Designing a minibinder against an RloB family protein

The target is an RloB family protein from Ruminobacter, possibly a single domain of it: MYSFNTITSVPCFEYWFLLHFEYTTKSFHSASAVISDLKKHIPAYSKNNMRIFDTLNARLQIAIQNAEKANESAQKAGTDNPSTKVVDLVNYLLNLKK

The starting design is an 84-residue minibinder: SMTLQEKIEELSRKIEEETDFEKKMLLYTQLIIALILADDNEMLIETFKAAAREMMKEKFGLDVEVKVKIGKEGSLEMEITEIN

All structures here are predicted, and each outcome comes from comparing computed interfaces rather than from measurement.

The first design makes the binder mutations Q30→L + K59→L + E77→R and is predicted to bind more weakly than its parent, the starting design. The original side chains only graze the target: Q30 at F53 and N57, K59 at N95, and E77 at T6. The mutant cannot be placed reliably on the target, so contacts offer no explanation. The parent stays.

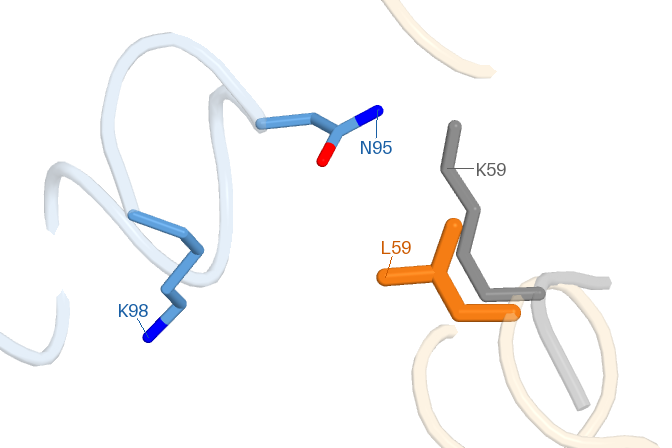
Binder K59→L near target N95 and K98, with the old side chain gray, the new one orange and target residues blue. Only one of the repeated predictions is pictured each time, with dashes for its possible hydrogen bonds; a bond that most other predictions lack is treated as absent in the text.

L4→R + G74→L leaves predicted binding about the same. In helix 1, binder R4 hydrogen-bonds to target N48 and trades leucine's contact with target F53 for M50, while loop position 74 remains peripheral. The binder shifts, gaining a salt bridge from K7 to target D54 and losing one from D39 to target K47. These changes may cancel, and neither mutation is kept.

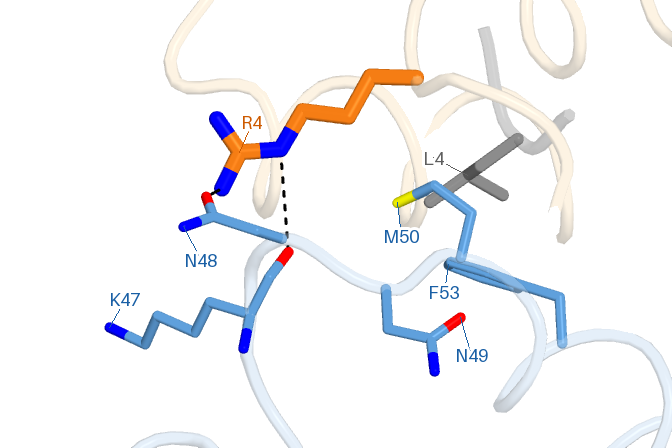
Binder L4→R beside target K47, N48, M50 and F53.

F48→M + M55→V + M78→Q gives a predicted gain and becomes the parent. In helix 3, binder position 48 eases away from target L89, and V55 keeps target Y92 but gives up L93. On strand 2, Q78 skims target S3 to N5, and binder L76 now rests against target F13. Less bulk in the helix may let the strand settle, though no single mutation can be credited.

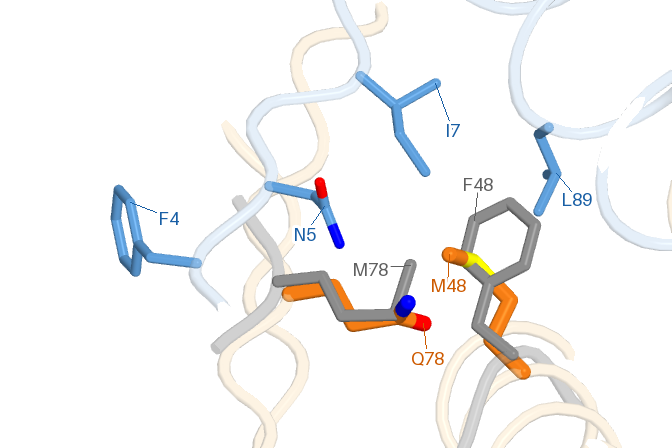
Binder M78→Q and F48→M with target F4, N5, I7 and L89.

With Q30→G + Q78→H, the design is a poorer predicted binder and is dropped. Binder H78 gains packing against target I7, while position 30 in helix 2 loses its light touch on target N57. Glycine tends to destabilize helices, which could outweigh the new contact, but the histidine may also be responsible.

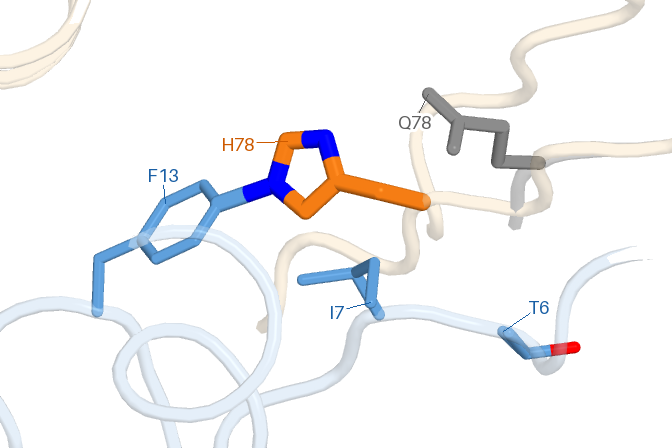
Binder Q78→H near target T6, I7 and F13, with the old binder overlaid on the new pose.

V55→L + L76→M makes no clear difference to predicted binding, so the parent stands. Binder L55 meets target Y92 as valine does. M76 keeps the backbone hydrogen bond to target I7 and the contact with F13, and adds packing against I7. Both positions appear to tolerate a similar hydrophobic residue.

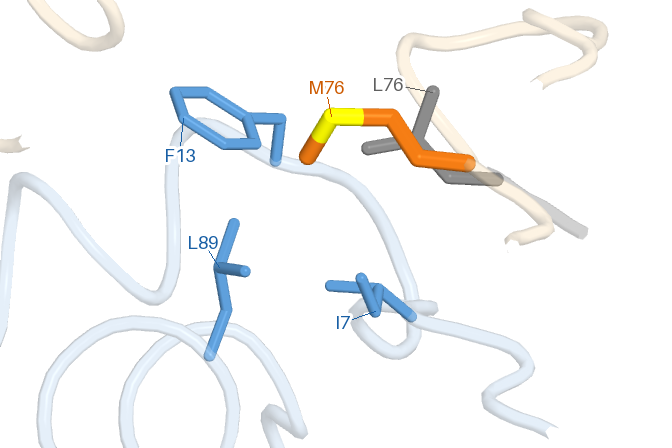
Binder L76→M among target I7, F13 and L89.

The design with I33→M + I36→L is predicted to bind more tightly, and both helix 2 mutations are carried forward. Binder I33 lies against target F53, whereas M33 reaches target W16 and V86. Position 36 contacts target F13 either way. The long, flexible methionine plausibly fits this hydrophobic surface better than a branched isoleucine, although its effect is not separated from the leucine's.

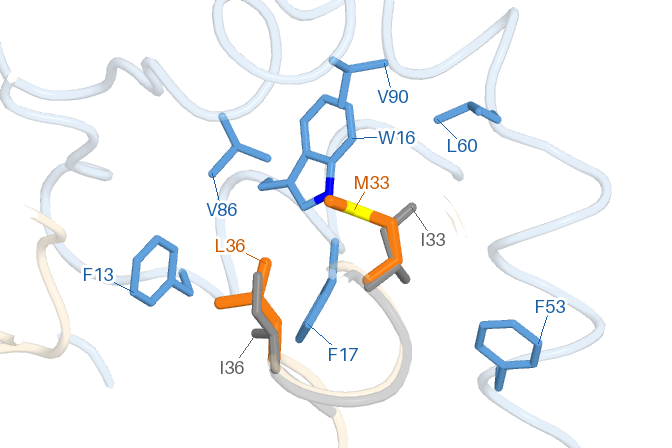
Binder I33→M and I36→L with target F13, W16, F53 and V86.

M25→L brings a predicted loss and is discarded. Either side chain contacts target L93 from helix 2, but farther away binder E79 loses target M1, and I80 loses its backbone hydrogen bond to target Y2. The branched leucine may alter how the binder sits enough to loosen the end of strand 2.

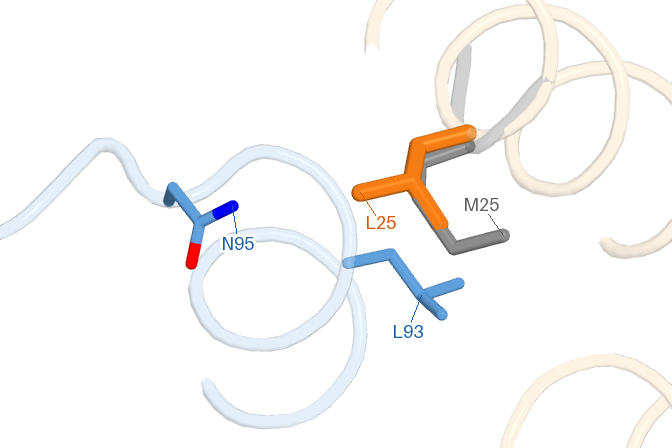
Binder M25→L beside target L93 and N95.

L37→A yields a poorer predicted binder, so leucine stays. From helix 2, binder L37 spans target F17, I52 and F53, while alanine reaches only F17. Binder K7, M25 and T29 also lose contacts. A methyl group probably leaves this hydrophobic site underfilled, and a new salt bridge from K7 to target D54 does not make up for it.

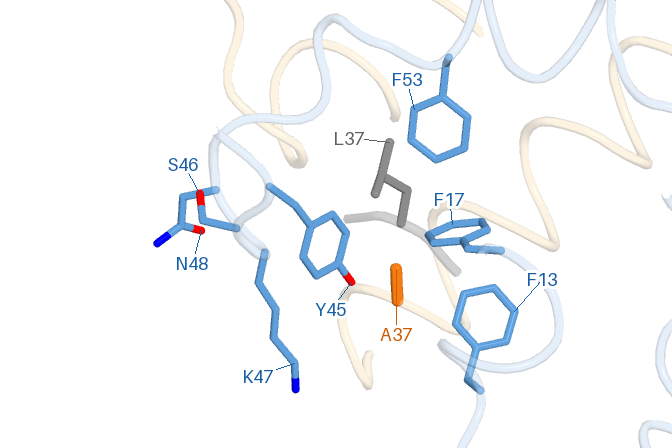
Binder L37→A with target F17, Y45, N48 and F53.

After E22→R, predicted binding is essentially unchanged, and the mutation is not kept. Neither side chain at this helix 2 position makes a lasting contact with the target, which likely explains why even reversing the charge matters so little.

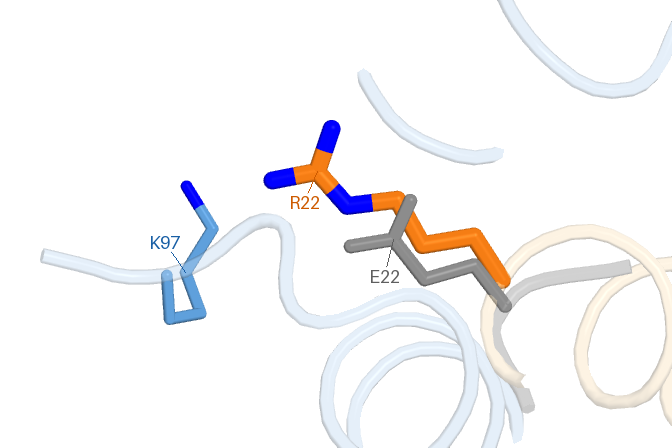
Binder E22→R and target K97.

T29→L is predicted to bind more weakly, and the parent keeps threonine. Both residues lie against target V90 and L94 from helix 2. Binder E77 gains target T6, but E79 loses target M1 and I80 its backbone bond to target Y2, as with M25→L. The larger side chain may nudge the binder out of place, even though its chemistry suits these hydrophobic neighbors.

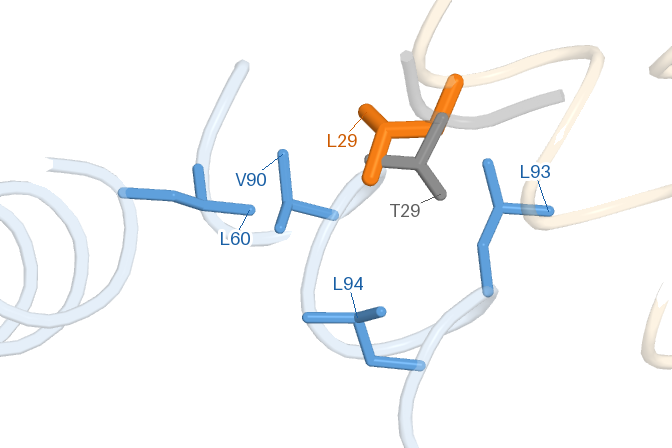
Binder T29→L among target L60, V90, L93 and L94.

F60→E produces a better predicted binder, which becomes the parent. In helix 3, binder F60 has no persistent target contact, and E60 only brushes target Y2. The benefit seems indirect: neighboring binder K59 now hydrogen-bonds to target N95 and the backbone of Y92, and binder I80 packs against target Y2. The glutamate may help orient that lysine.

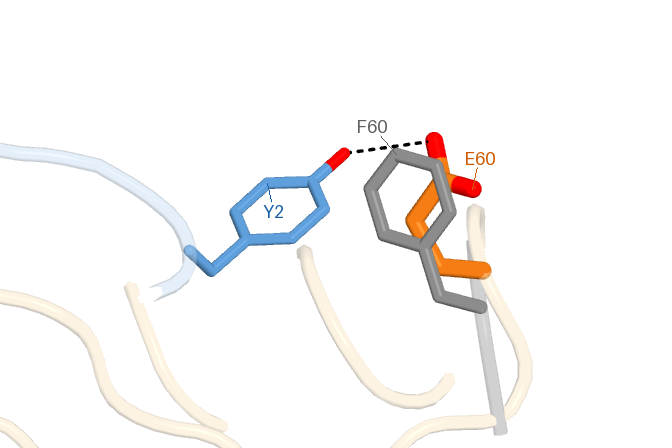
Binder F60→E near target Y2.

D39→M is predicted to bind about as tightly as the parent and is set aside. The binder's loop aspartate forms a salt bridge with target K47, whereas methionine finds no steady partner. Binder K59 also loses its bond to the backbone of target Y92. Apparently neither interaction is essential; exposed salt bridges often contribute little because water competes for both charges.

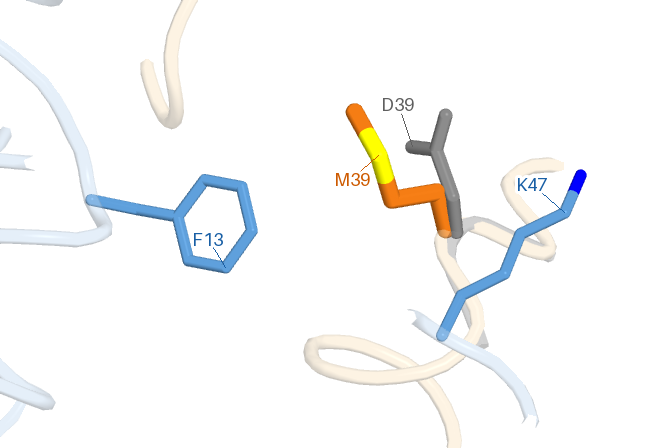
Binder D39→M with target F13 and K47.

L26→I + E73→R is a predicted gain, and both mutations pass into the parent. In helix 2, binder I26 touches target L94 more lightly than leucine does. In the loop before strand 2, E73 grazes target P11, while R73 holds no stable contact. These contacts do not explain the improvement.

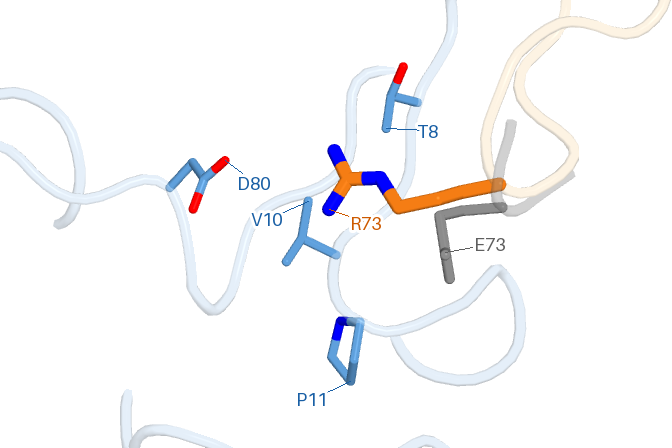
Binder E73→R near target T8, V10, P11 and D80.

With L37→F, the design is predicted to bind more tightly and takes over as parent. Binder L37 contacts target I52 and F53 and makes a backbone hydrogen bond to N48. Of these, F37 keeps only I52, but it adds target F17, Y45, K47 and L56. Binder M2, L4 and L11 also gain target M50, K47 and F53, respectively, while M25 leaves target L93. Alanine, leucine and phenylalanine together suggest a site that rewards hydrophobic bulk, with aromatic neighbors that suit a ring.

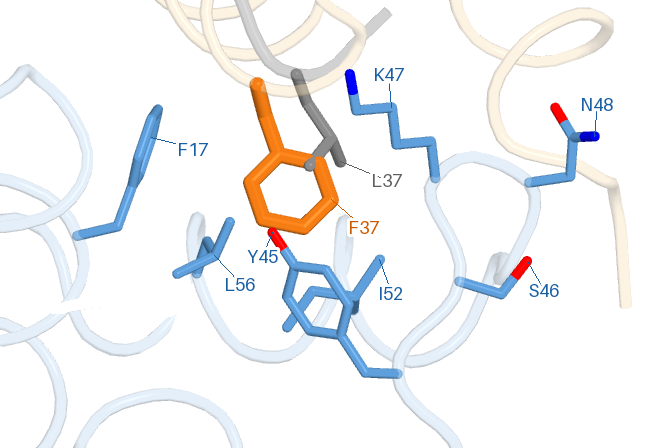
Binder L37→F among target F17, Y45, K47, I52 and L56.

The reversion R73→E results in a predicted loss, so arginine remains. In this parent, binder R73 lies against target C12 and A31. Glutamate loses those contacts, and adjacent binder G74 loses its backbone hydrogen bond to target S9. The long arginine side chain may therefore anchor the loop. This isolates its value in the present parent, without settling what L26→I contributes.

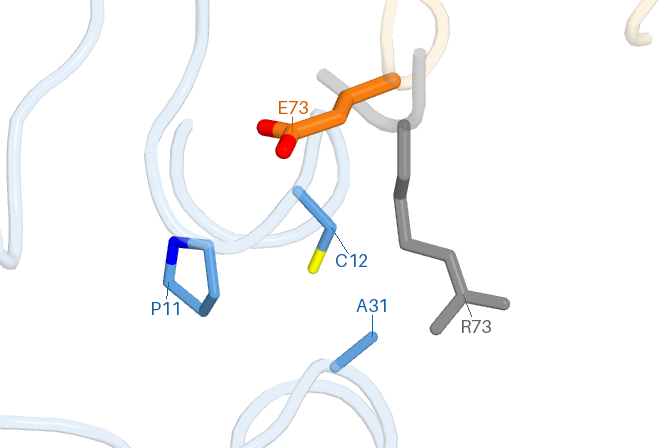
Binder R73→E beside target P11, C12 and A31.

L11→K + I32→K is predicted to bind far more weakly and is rejected. In the parent, binder L11 in helix 1 covers target F53, and I32 in helix 2 sits at the edge of target L89 and L93. No dependable arrangement of the complex emerges for the mutant. Charges in these hydrophobic surroundings could disrupt the interface or the binder's own fold, and either lysine could be the cause.

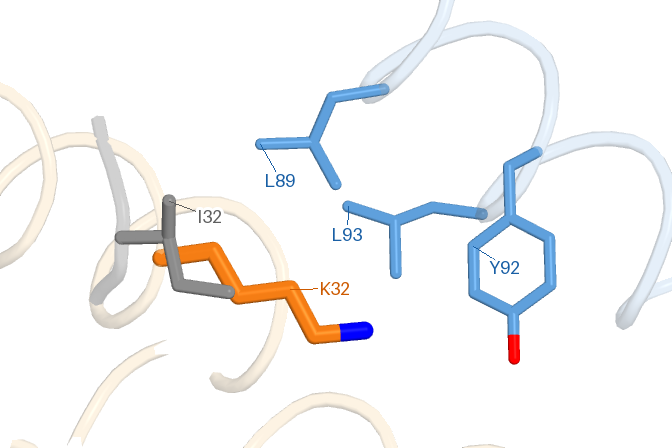
Binder I32→K near target L89, Y92 and L93.

S1→Y + S75→Y + E79→L makes a poorer predicted binder, leaving the parent in place. The tyrosines add packing, binder Y1 with target M50 and Y75 with target T6 and T8. On strand 2, however, L79 keeps target F4 but loses glutamate's hydrogen bond and packing with Y2. Binder L4 also loses target K47 and N48, and F37 trades target Y45 for I42. These losses may outweigh the additions, though no one mutation can be blamed.

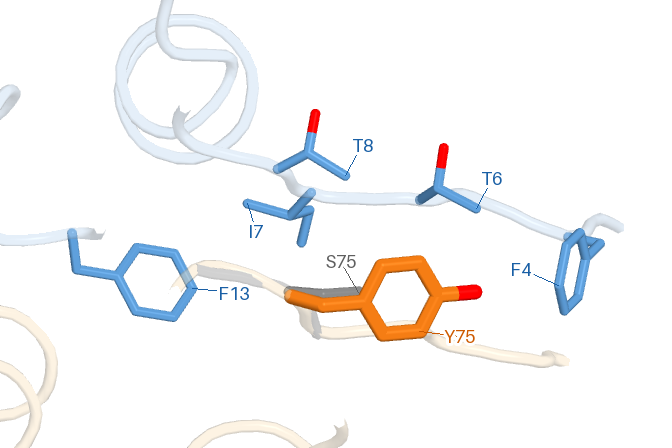
Binder S75→Y with target F4, T6, I7, T8 and F13.

The best design overall carries L26→I + I33→M + I36→L + L37→F + F48→M + M55→V + F60→E + E73→R + M78→Q and is predicted to bind far more tightly than the starting design, with a confidently modelled interface.

Its sequence is: SMTLQEKIEELSRKIEEETDFEKKMILYTQLIMALLFADDNEMLIETMKAAAREVMKEKEGLDVEVKVKIGKRGSLEQEITEIN

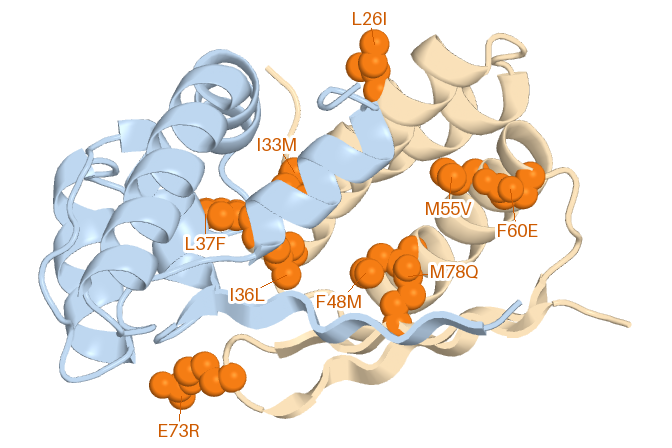
The final complex, with the target pale blue, the binder pale orange and side chains that differ from the start as orange spheres.

The predictions favor a binder that combines hydrophobic helix packing with strand pairing. On helix 2, they favor a large aromatic at 37 for the site lined by target F17, Y45, I52 and L56, and, as a pair, methionine at 33 and leucine at 36 against target F13, W16 and V86. Binder L4, K7, L11 and A34 cover target F53, and an aliphatic residue at 55 meets target Y92. Binder residues 74 to 82 make backbone hydrogen bonds along target M1 to S9, with a hydrophobic side chain at 76 against target F13 and E79 bonding to target Y2. Arginine is preferred to glutamate at binder position 73, and glutamate to phenylalanine at 60.

Binder positions 22 and 39 tolerate the mutations tried. The predictions disfavor shrinking binder residue 37 and placing leucine at 25 or 29. On the less specific evidence of combined mutations, they also caution against replacing binder Q30 or E79, and most strongly against putting lysines at 11 and 32 together.